Designing a minibinder for ribosomal protein uS8

A protein surface that mixes oily side chains with charged ones poses an awkward problem. The oily parts favor being covered, but charged groups give up their water reluctantly unless a suitable partner takes its place. One such site lies on small ribosomal subunit protein uS8 from Gloeobacter violaceus, where methionines sit among acidic and basic residues.

The target had this sequence: MAVNDTLADMLTRIRNASIVKHDIVPVPSTRMTRSVAEVLKMEGLILEYQDQGEGKDRQLLLTLKYAGRQRRPLITNLKRVSRPGLRVYANRKELPRVLGGIGIAIISTSQGVMTDRDARRAGVGGEVLCYVF

The starting design was a 70-residue minibinder: DFLEDKQKLDAKLDGASKEQAKKILLDFARRMRKKYKDPKVRKNYMRLGKYKAKIFGVDPKEIEKVFKAQ

Predicted structure:
Amino acid sequence: MAVNDTLADMLTRIRNASIVKHDIVPVPSTRMTRSVAEVLKMEGLILEYQDQGEGKDRQLLLTLKYAGRQRRPLITNLKRVSRPGLRVYANRKELPRVLGGIGIAIISTSQGVMTDRDARRAGVGGEVLCYVF
Amino acid sequence: DFLEDKQKLDAKLDGASKEQAKKILLDFARRMRKKYKDPKVRKNYMRLGKYKAKIFGVDPKEIEKVFKAQ
């Protein structure tokens, strides 16, 4: 059965990889997964991502970050918020704060996919895709 | 480093108007171009500059022009 929510699949793969401390996480490459990966890269939550392959086999390879001698993952959890059966939107005044600002919310706006803090700075709202903390 | 430079940029952009953001981003681009000579490092900072420009409604090509000026 085909995956109906590729972003949720991406988040699950990142979470599972972080638990077992894998360095590289392959996820399907779509416009949305590339946009979320760019946010994670720009926020310093992953080291980098690379787009590879063609067609249905097109994948993003995410390079995860770990800190310290015990290799603690920088991304400890990811939560899908808006999903096909229940979309979640927030205007600029209602943008969520994750753990008092320690985490981020990733927002799909008319000006692109960005963090809750950047959405506030730009004065836009949108669909709340996920939380990362 | 990259994260430190990004944090400083974000602090300056907080509360900035579109016009102020353009000036801040162009200044950032000029400073990072001068500070870092490695093309791979410069590309990463150009990428960040263009990313923030789009968020604030600033034309990303304005940032690109600064990094491509030699």

All the structures and outcomes described here were computed, and experiments might show something different.

In the starting model, the binder's third helix laid R47, L48 and Y51 against target M42, with R47 also forming salt bridges to target E38 and E48. On the same helix, N44 hydrogen-bonded to target K41, K52 paired with target D118, I55 rested on target M114 and D118, and F56 leaned on target R121. The first helix added salt bridges from K6 to target E43 and from D10 to target R121. A script chose the edits and applied each set to the running best, initially the starting design.

The first candidate, K6R, was a far poorer predicted binder. The binder's lysine had lain against target E43 and paired with its charge, whereas the arginine version could not be placed reliably on the target. Arginine is also positive, so its broader, flatter tip may have been the difficulty.

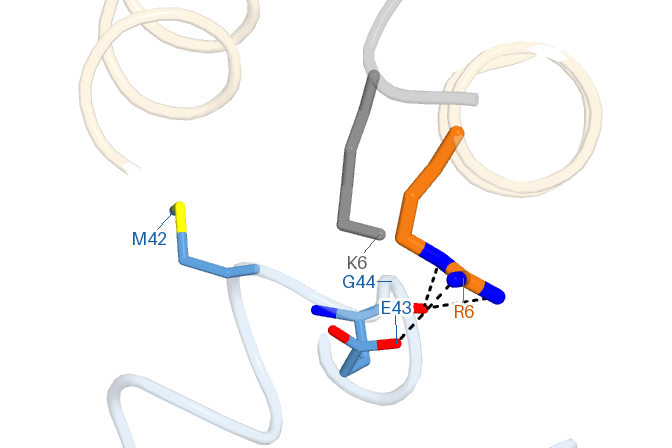
The K6R edit near target M42, E43 and G44, with the old side chain in gray, the new one in orange and target residues in blue. Throughout, dashed lines are the polar contacts of just the one model drawn; the text follows the consensus of the predictions, so the two can differ.

D14N+R47Q+L48A gave a much poorer predicted binder than the start. Binder D14, in a loop, had only grazed target R121, but R47 and L48 had both covered target M42. Glutamine lacks the charge to pair with target E38 and E48, and alanine has little of leucine's reach. Either loss could have mattered, though no dependable complex emerged to show which.

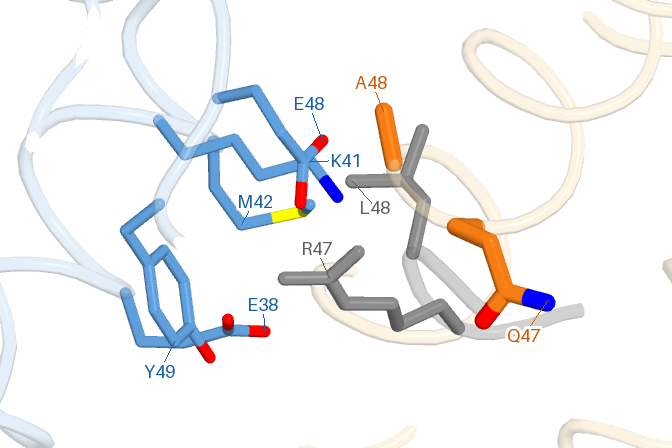
R47Q and L48A beside target E38, K41, M42 and E48.

Next came L3W+R47I+I55V, also a far poorer predicted binder. It put a bulky ring at a first-helix position that had just brushed target E43, removed the charge at binder position 47, and shortened the side chain resting on target M114. The binder's placement became uncertain, and the effects of the edits could not be separated.

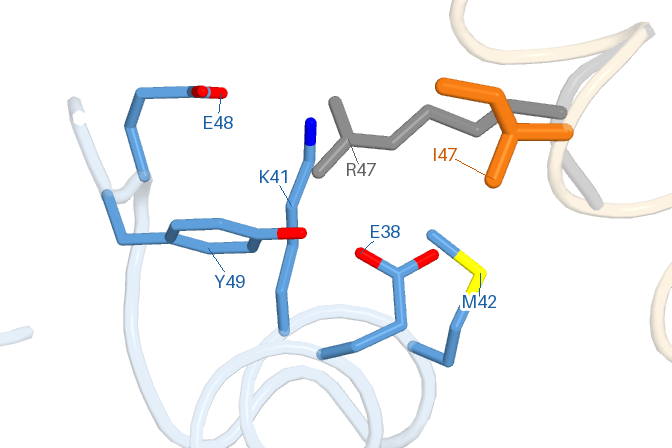
R47I with target E38, M42 and E48 nearby.

L48I alone made the design a much poorer predicted binder. The binder's leucine had nestled against target M42, and with isoleucine there was no convincing bound arrangement. These residues are equal in size, but isoleucine branches closer to the backbone and is less comfortable in a helix, which suggested that being oily was not enough here.

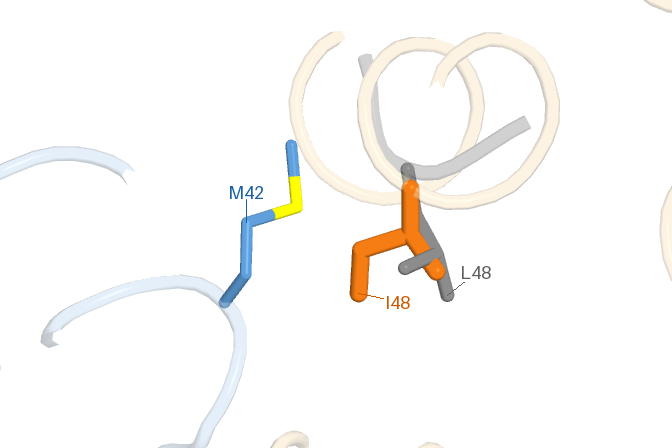
L48I next to target M42.

With F2Q+D14Q+F56Q, the result was a far poorer predicted binder. Binder F2 had lightly touched target K41 and M42, D14 had been similarly peripheral, and the F56 ring had lain against target R121. Trading that ring for a polar amide may have cost useful packing, but the new complex was too uncertain to confirm it.

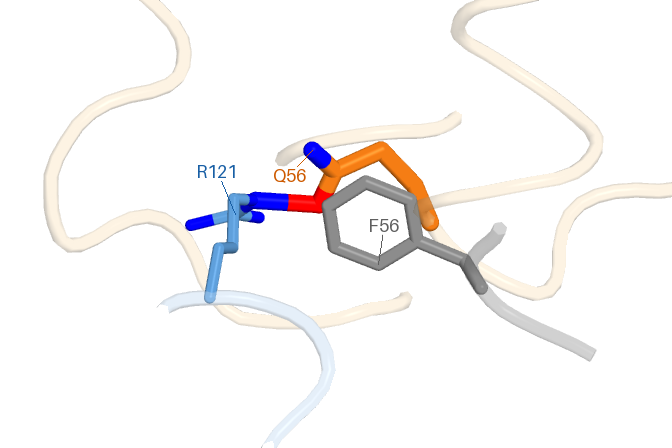
F56Q alongside target R121.

R47Y+L48I+I55L was likewise a much poorer predicted binder than the start. Tyrosine could not replace the binder's salt bridges to target E38 and E48, and the other edits reshaped the side chains meeting target M42 and M114. No trustworthy pose remained. Since L48I had been damaging alone, this said little about its companions.

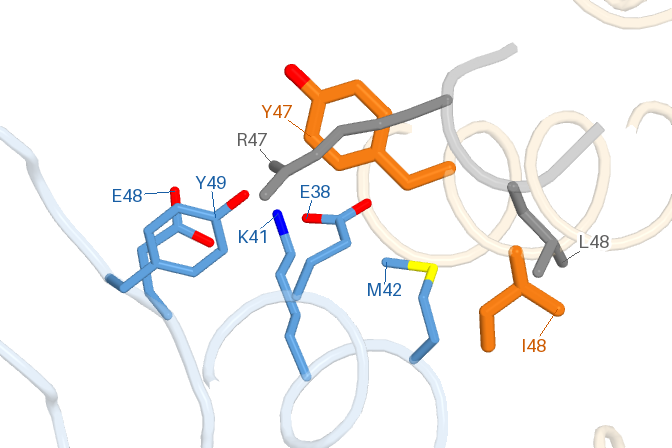
R47Y and L48I near target E38, M42 and E48.

The pair R47H+L48W produced a far poorer predicted binder. Histidine is shorter than arginine and mostly neutral, making it an unlikely substitute beside the target's glutamates, while tryptophan may have crowded target M42. Both explanations were inferences, as the model did not settle on a binding mode.

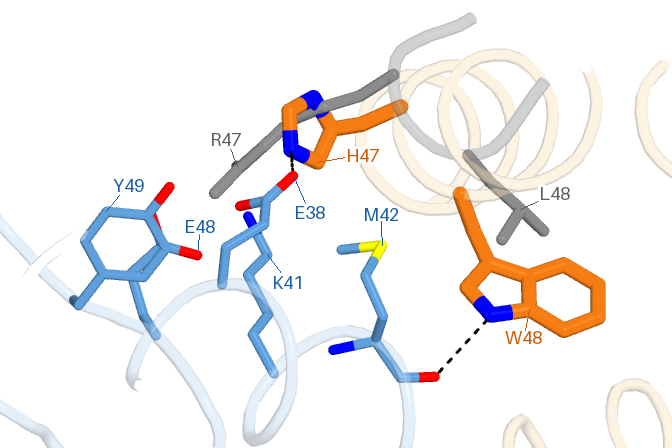
R47H and L48W shown with target E38, K41, M42 and E48.

K6E+R47F+I55P came out a much poorer predicted binder. It set a negative charge where the binder had paired with target E43, removed the partner of target E38 and E48, and put proline, which interrupts backbone hydrogen bonding, into the third helix. Any of these might explain why it had no well-defined position on the target.

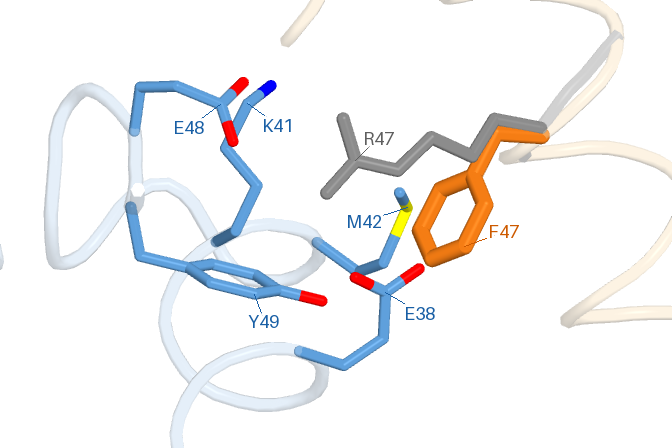
R47F near target E38, M42 and E48, with the variant overlaid on the earlier design's pose.

The following candidate, D10T+R47K, was a far poorer predicted binder too. Threonine removed the charge that had paired binder D10 with target R121. Lysine kept position 47 positive, but lacks the forked tip that helps arginine span neighboring carboxylates. With no reliable pose and both edits made together, whether lysine alone would serve stayed open.

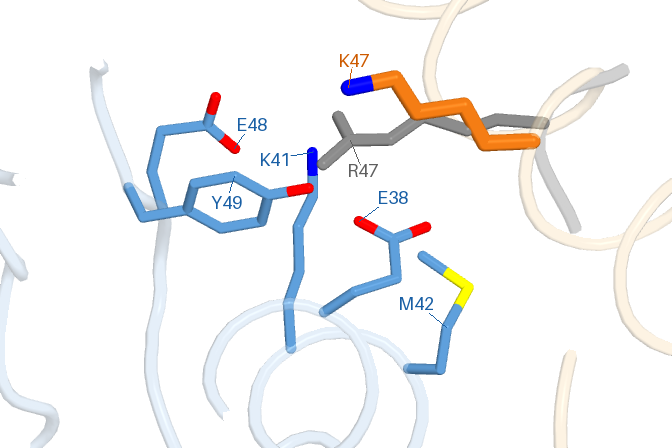
R47K among target E38, K41, M42 and E48.

Combining D10L+N44D+R47I yielded a much poorer predicted binder, and the start remained the running best. An aspartate at binder position 44 could in principle have paired with target K41, but the other edits left only hydrocarbon where target R121, E38 and E48 had found opposite charges. The model offered no credible complex.

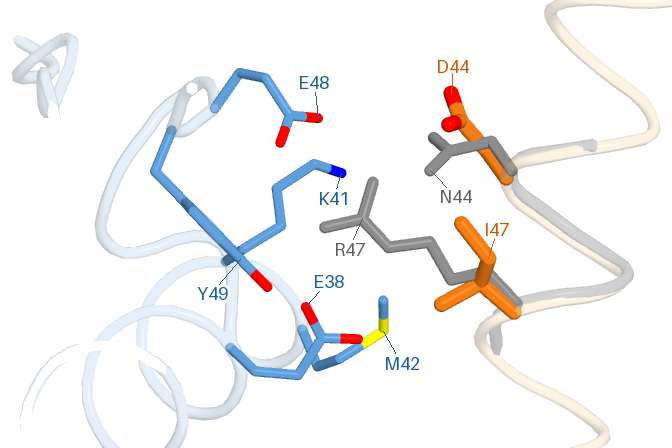
R47I and N44D near target E38, K41, M42 and E48, with the variant superimposed on the earlier design's pose.

Q20E+R31E was a better predicted binder and became the running best. Both positions lay in the binder's second helix, and neither made lasting contact with the target before or after, so the contacts did not explain the gain. The added negative charge might have altered the binder's own stability or its long-range electrostatics. Both edits were carried forward.

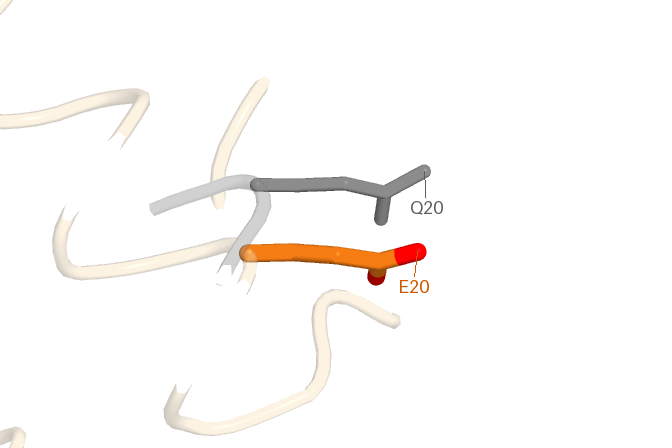
Q20E on the binder, with no target residue close enough to draw.

On that background, Y51V+K52I+I55V gave a far poorer predicted binder. In the running best, Y51 had covered target E38 and M42, K52 had paired with target D118, and I55 had made a backbone hydrogen bond to target Q111 alongside its packing. The candidate had no dependable pose. Its smaller, uncharged side chains, all branched near the backbone, may have weakened both the interface and the third helix.

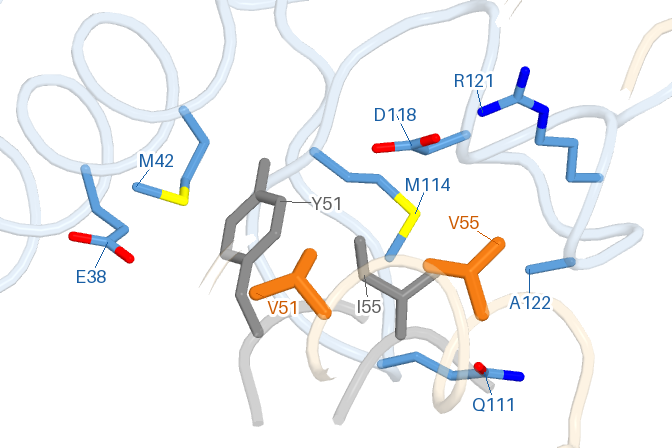
I55V and Y51V with target E38, M42, Q111, M114 and D118.

The single edit F56L made a better predicted binder and was carried forward. Leucine lay against target R121 as the ring had, presumably using the nonpolar part of that long side chain. Elsewhere, binder F2 settled against target G44, and binder R47 was no longer close to the like charge of target K41. Binder D10 gained a backbone hydrogen bond to target R121 but also neared the negative target E43. A small shift in the binder's seating may have helped on balance.

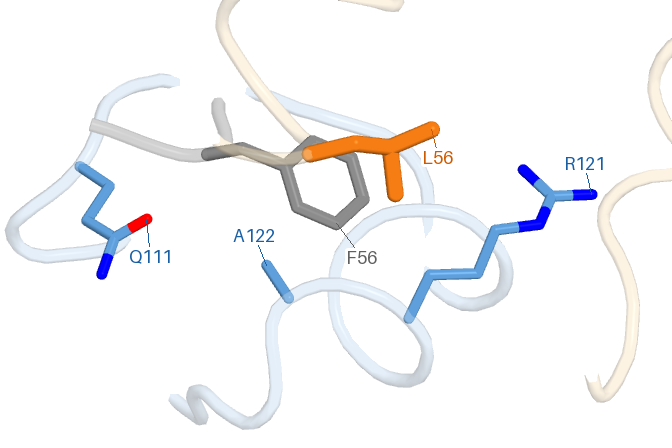
F56L beside target Q111, R121 and A122.

Adding N44L led to a much poorer predicted binder, so the edit was not kept. The binder's asparagine had hydrogen-bonded to target K41, while leucine only skimmed target K41 and M42. Binder F2 picked up contact with target M42, evidently without making up the difference. The lost hydrogen bond may have been costly in this particular design.

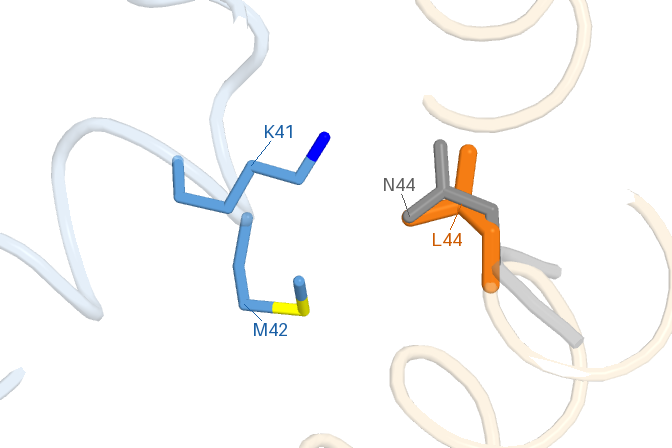
N44L next to target K41 and M42.

D10L+R47I was a far poorer predicted binder than the running best. Binder D10 had been near the like charges of target E43 and D118, but it had also rested against target R117 and formed a salt bridge with target R121. Any relief from repulsion was probably outweighed by losing that pairing, the R47 salt bridges, or both. The binder could no longer be placed with confidence.

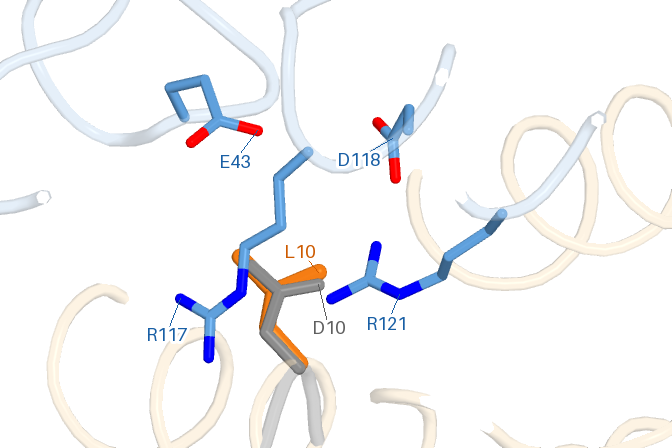
D10L near target E43, R117, D118 and R121, with the variant set onto the earlier design's pose.

V41D+N44L+L56F proved a better predicted binder and took over as the running best. Binder position 41, in the third helix, had no persistent target contact as valine or aspartate. Binder L44 gave up the hydrogen bond and merely brushed target K41, while the restored F56 lay against target A122 as well as R121. Binder K6 now reached target M42, Y51 reached target V39, and I55 regained its backbone hydrogen bond to target Q111. Meanwhile, binder F2 left target G44, K6 stopped packing against target E43 while keeping the salt bridge, and D10 was no longer near that glutamate.

Because N44L had been so costly alone, its effect appeared to depend on the surrounding sequence. The broader packing may have compensated for the missing hydrogen bond, but no single edit could be credited.

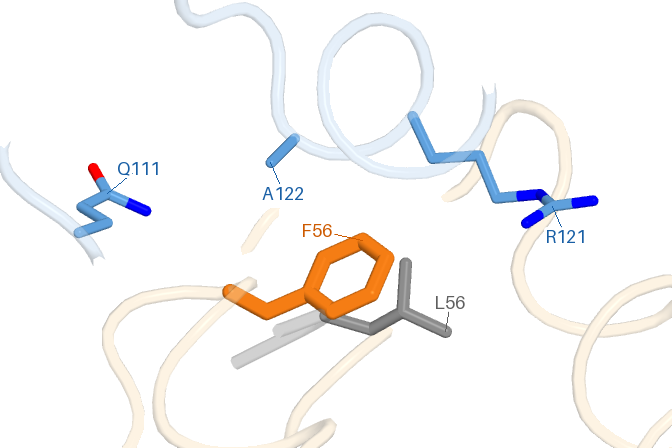
L56F with target Q111, R121 and A122.

I55L turned that design into a much poorer predicted binder. The binder's isoleucine had fitted against target M114 and D118 and made the backbone hydrogen bond to target Q111, but the leucine version had no reliable placement. Size and oiliness were essentially unchanged, so the position of the branch probably mattered.

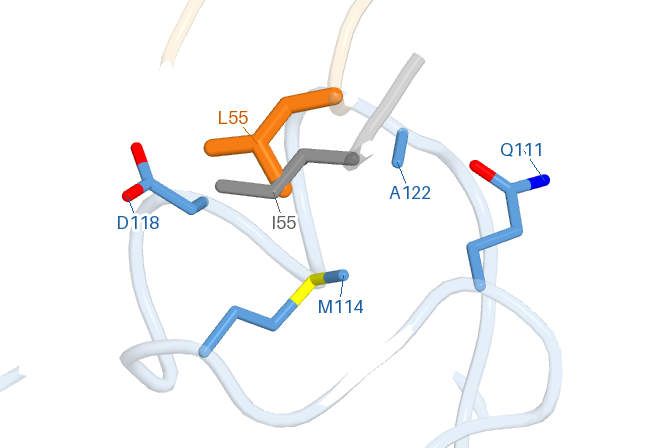
I55L near target Q111, M114, D118 and A122.

The best design overall was therefore the one produced by V41D+N44L+L56F, a far better predicted binder than the start, with a confidently modelled interface. Position 56 had returned to phenylalanine, leaving Q20E+R31E+V41D+N44L as the net edits.

Its sequence was: DFLEDKQKLDAKLDGASKEEAKKILLDFAREMRKKYKDPKDRKLYMRLGKYKAKIFGVDPKEIEKVFKAQ

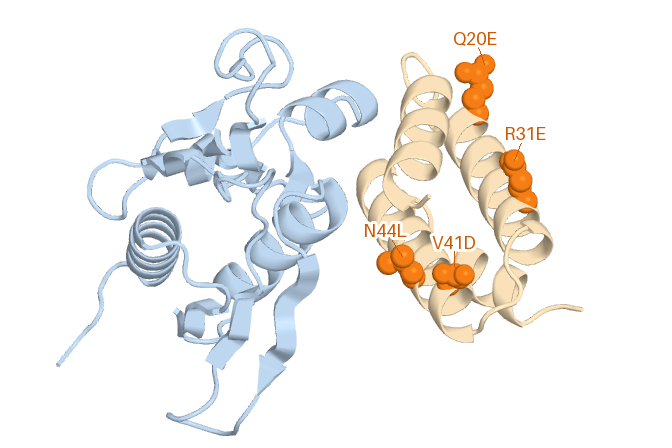
The final complex, with the target in pale blue, the binder in pale orange and the side chains that differ from the start as orange spheres.

For this target, the predictions favored closely fitted nonpolar side chains over the methionines, surrounded by complementary charges. Binder L48 and Y51 covered target M42, and I55 covered target M114. Shape appeared critical, with leucine preferred at 48 and isoleucine at 55. Position 56 accepted phenylalanine or leucine against target R121. Around this core, the best design paired binder R47 with target E38 and E48, K6 with target E43, K52 with target D118, and D10 and D14 with target R121. Of those charged positions, only K6 was edited alone, although every candidate that replaced R47 was a far poorer predicted binder.

The predictions argued against stripping those charges, shrinking the core side chains, or assuming that a similar residue would fit equally well. They favored keeping the central contacts intact and exploring the rim and positions away from the target, where the value of an edit could depend on the others made with it.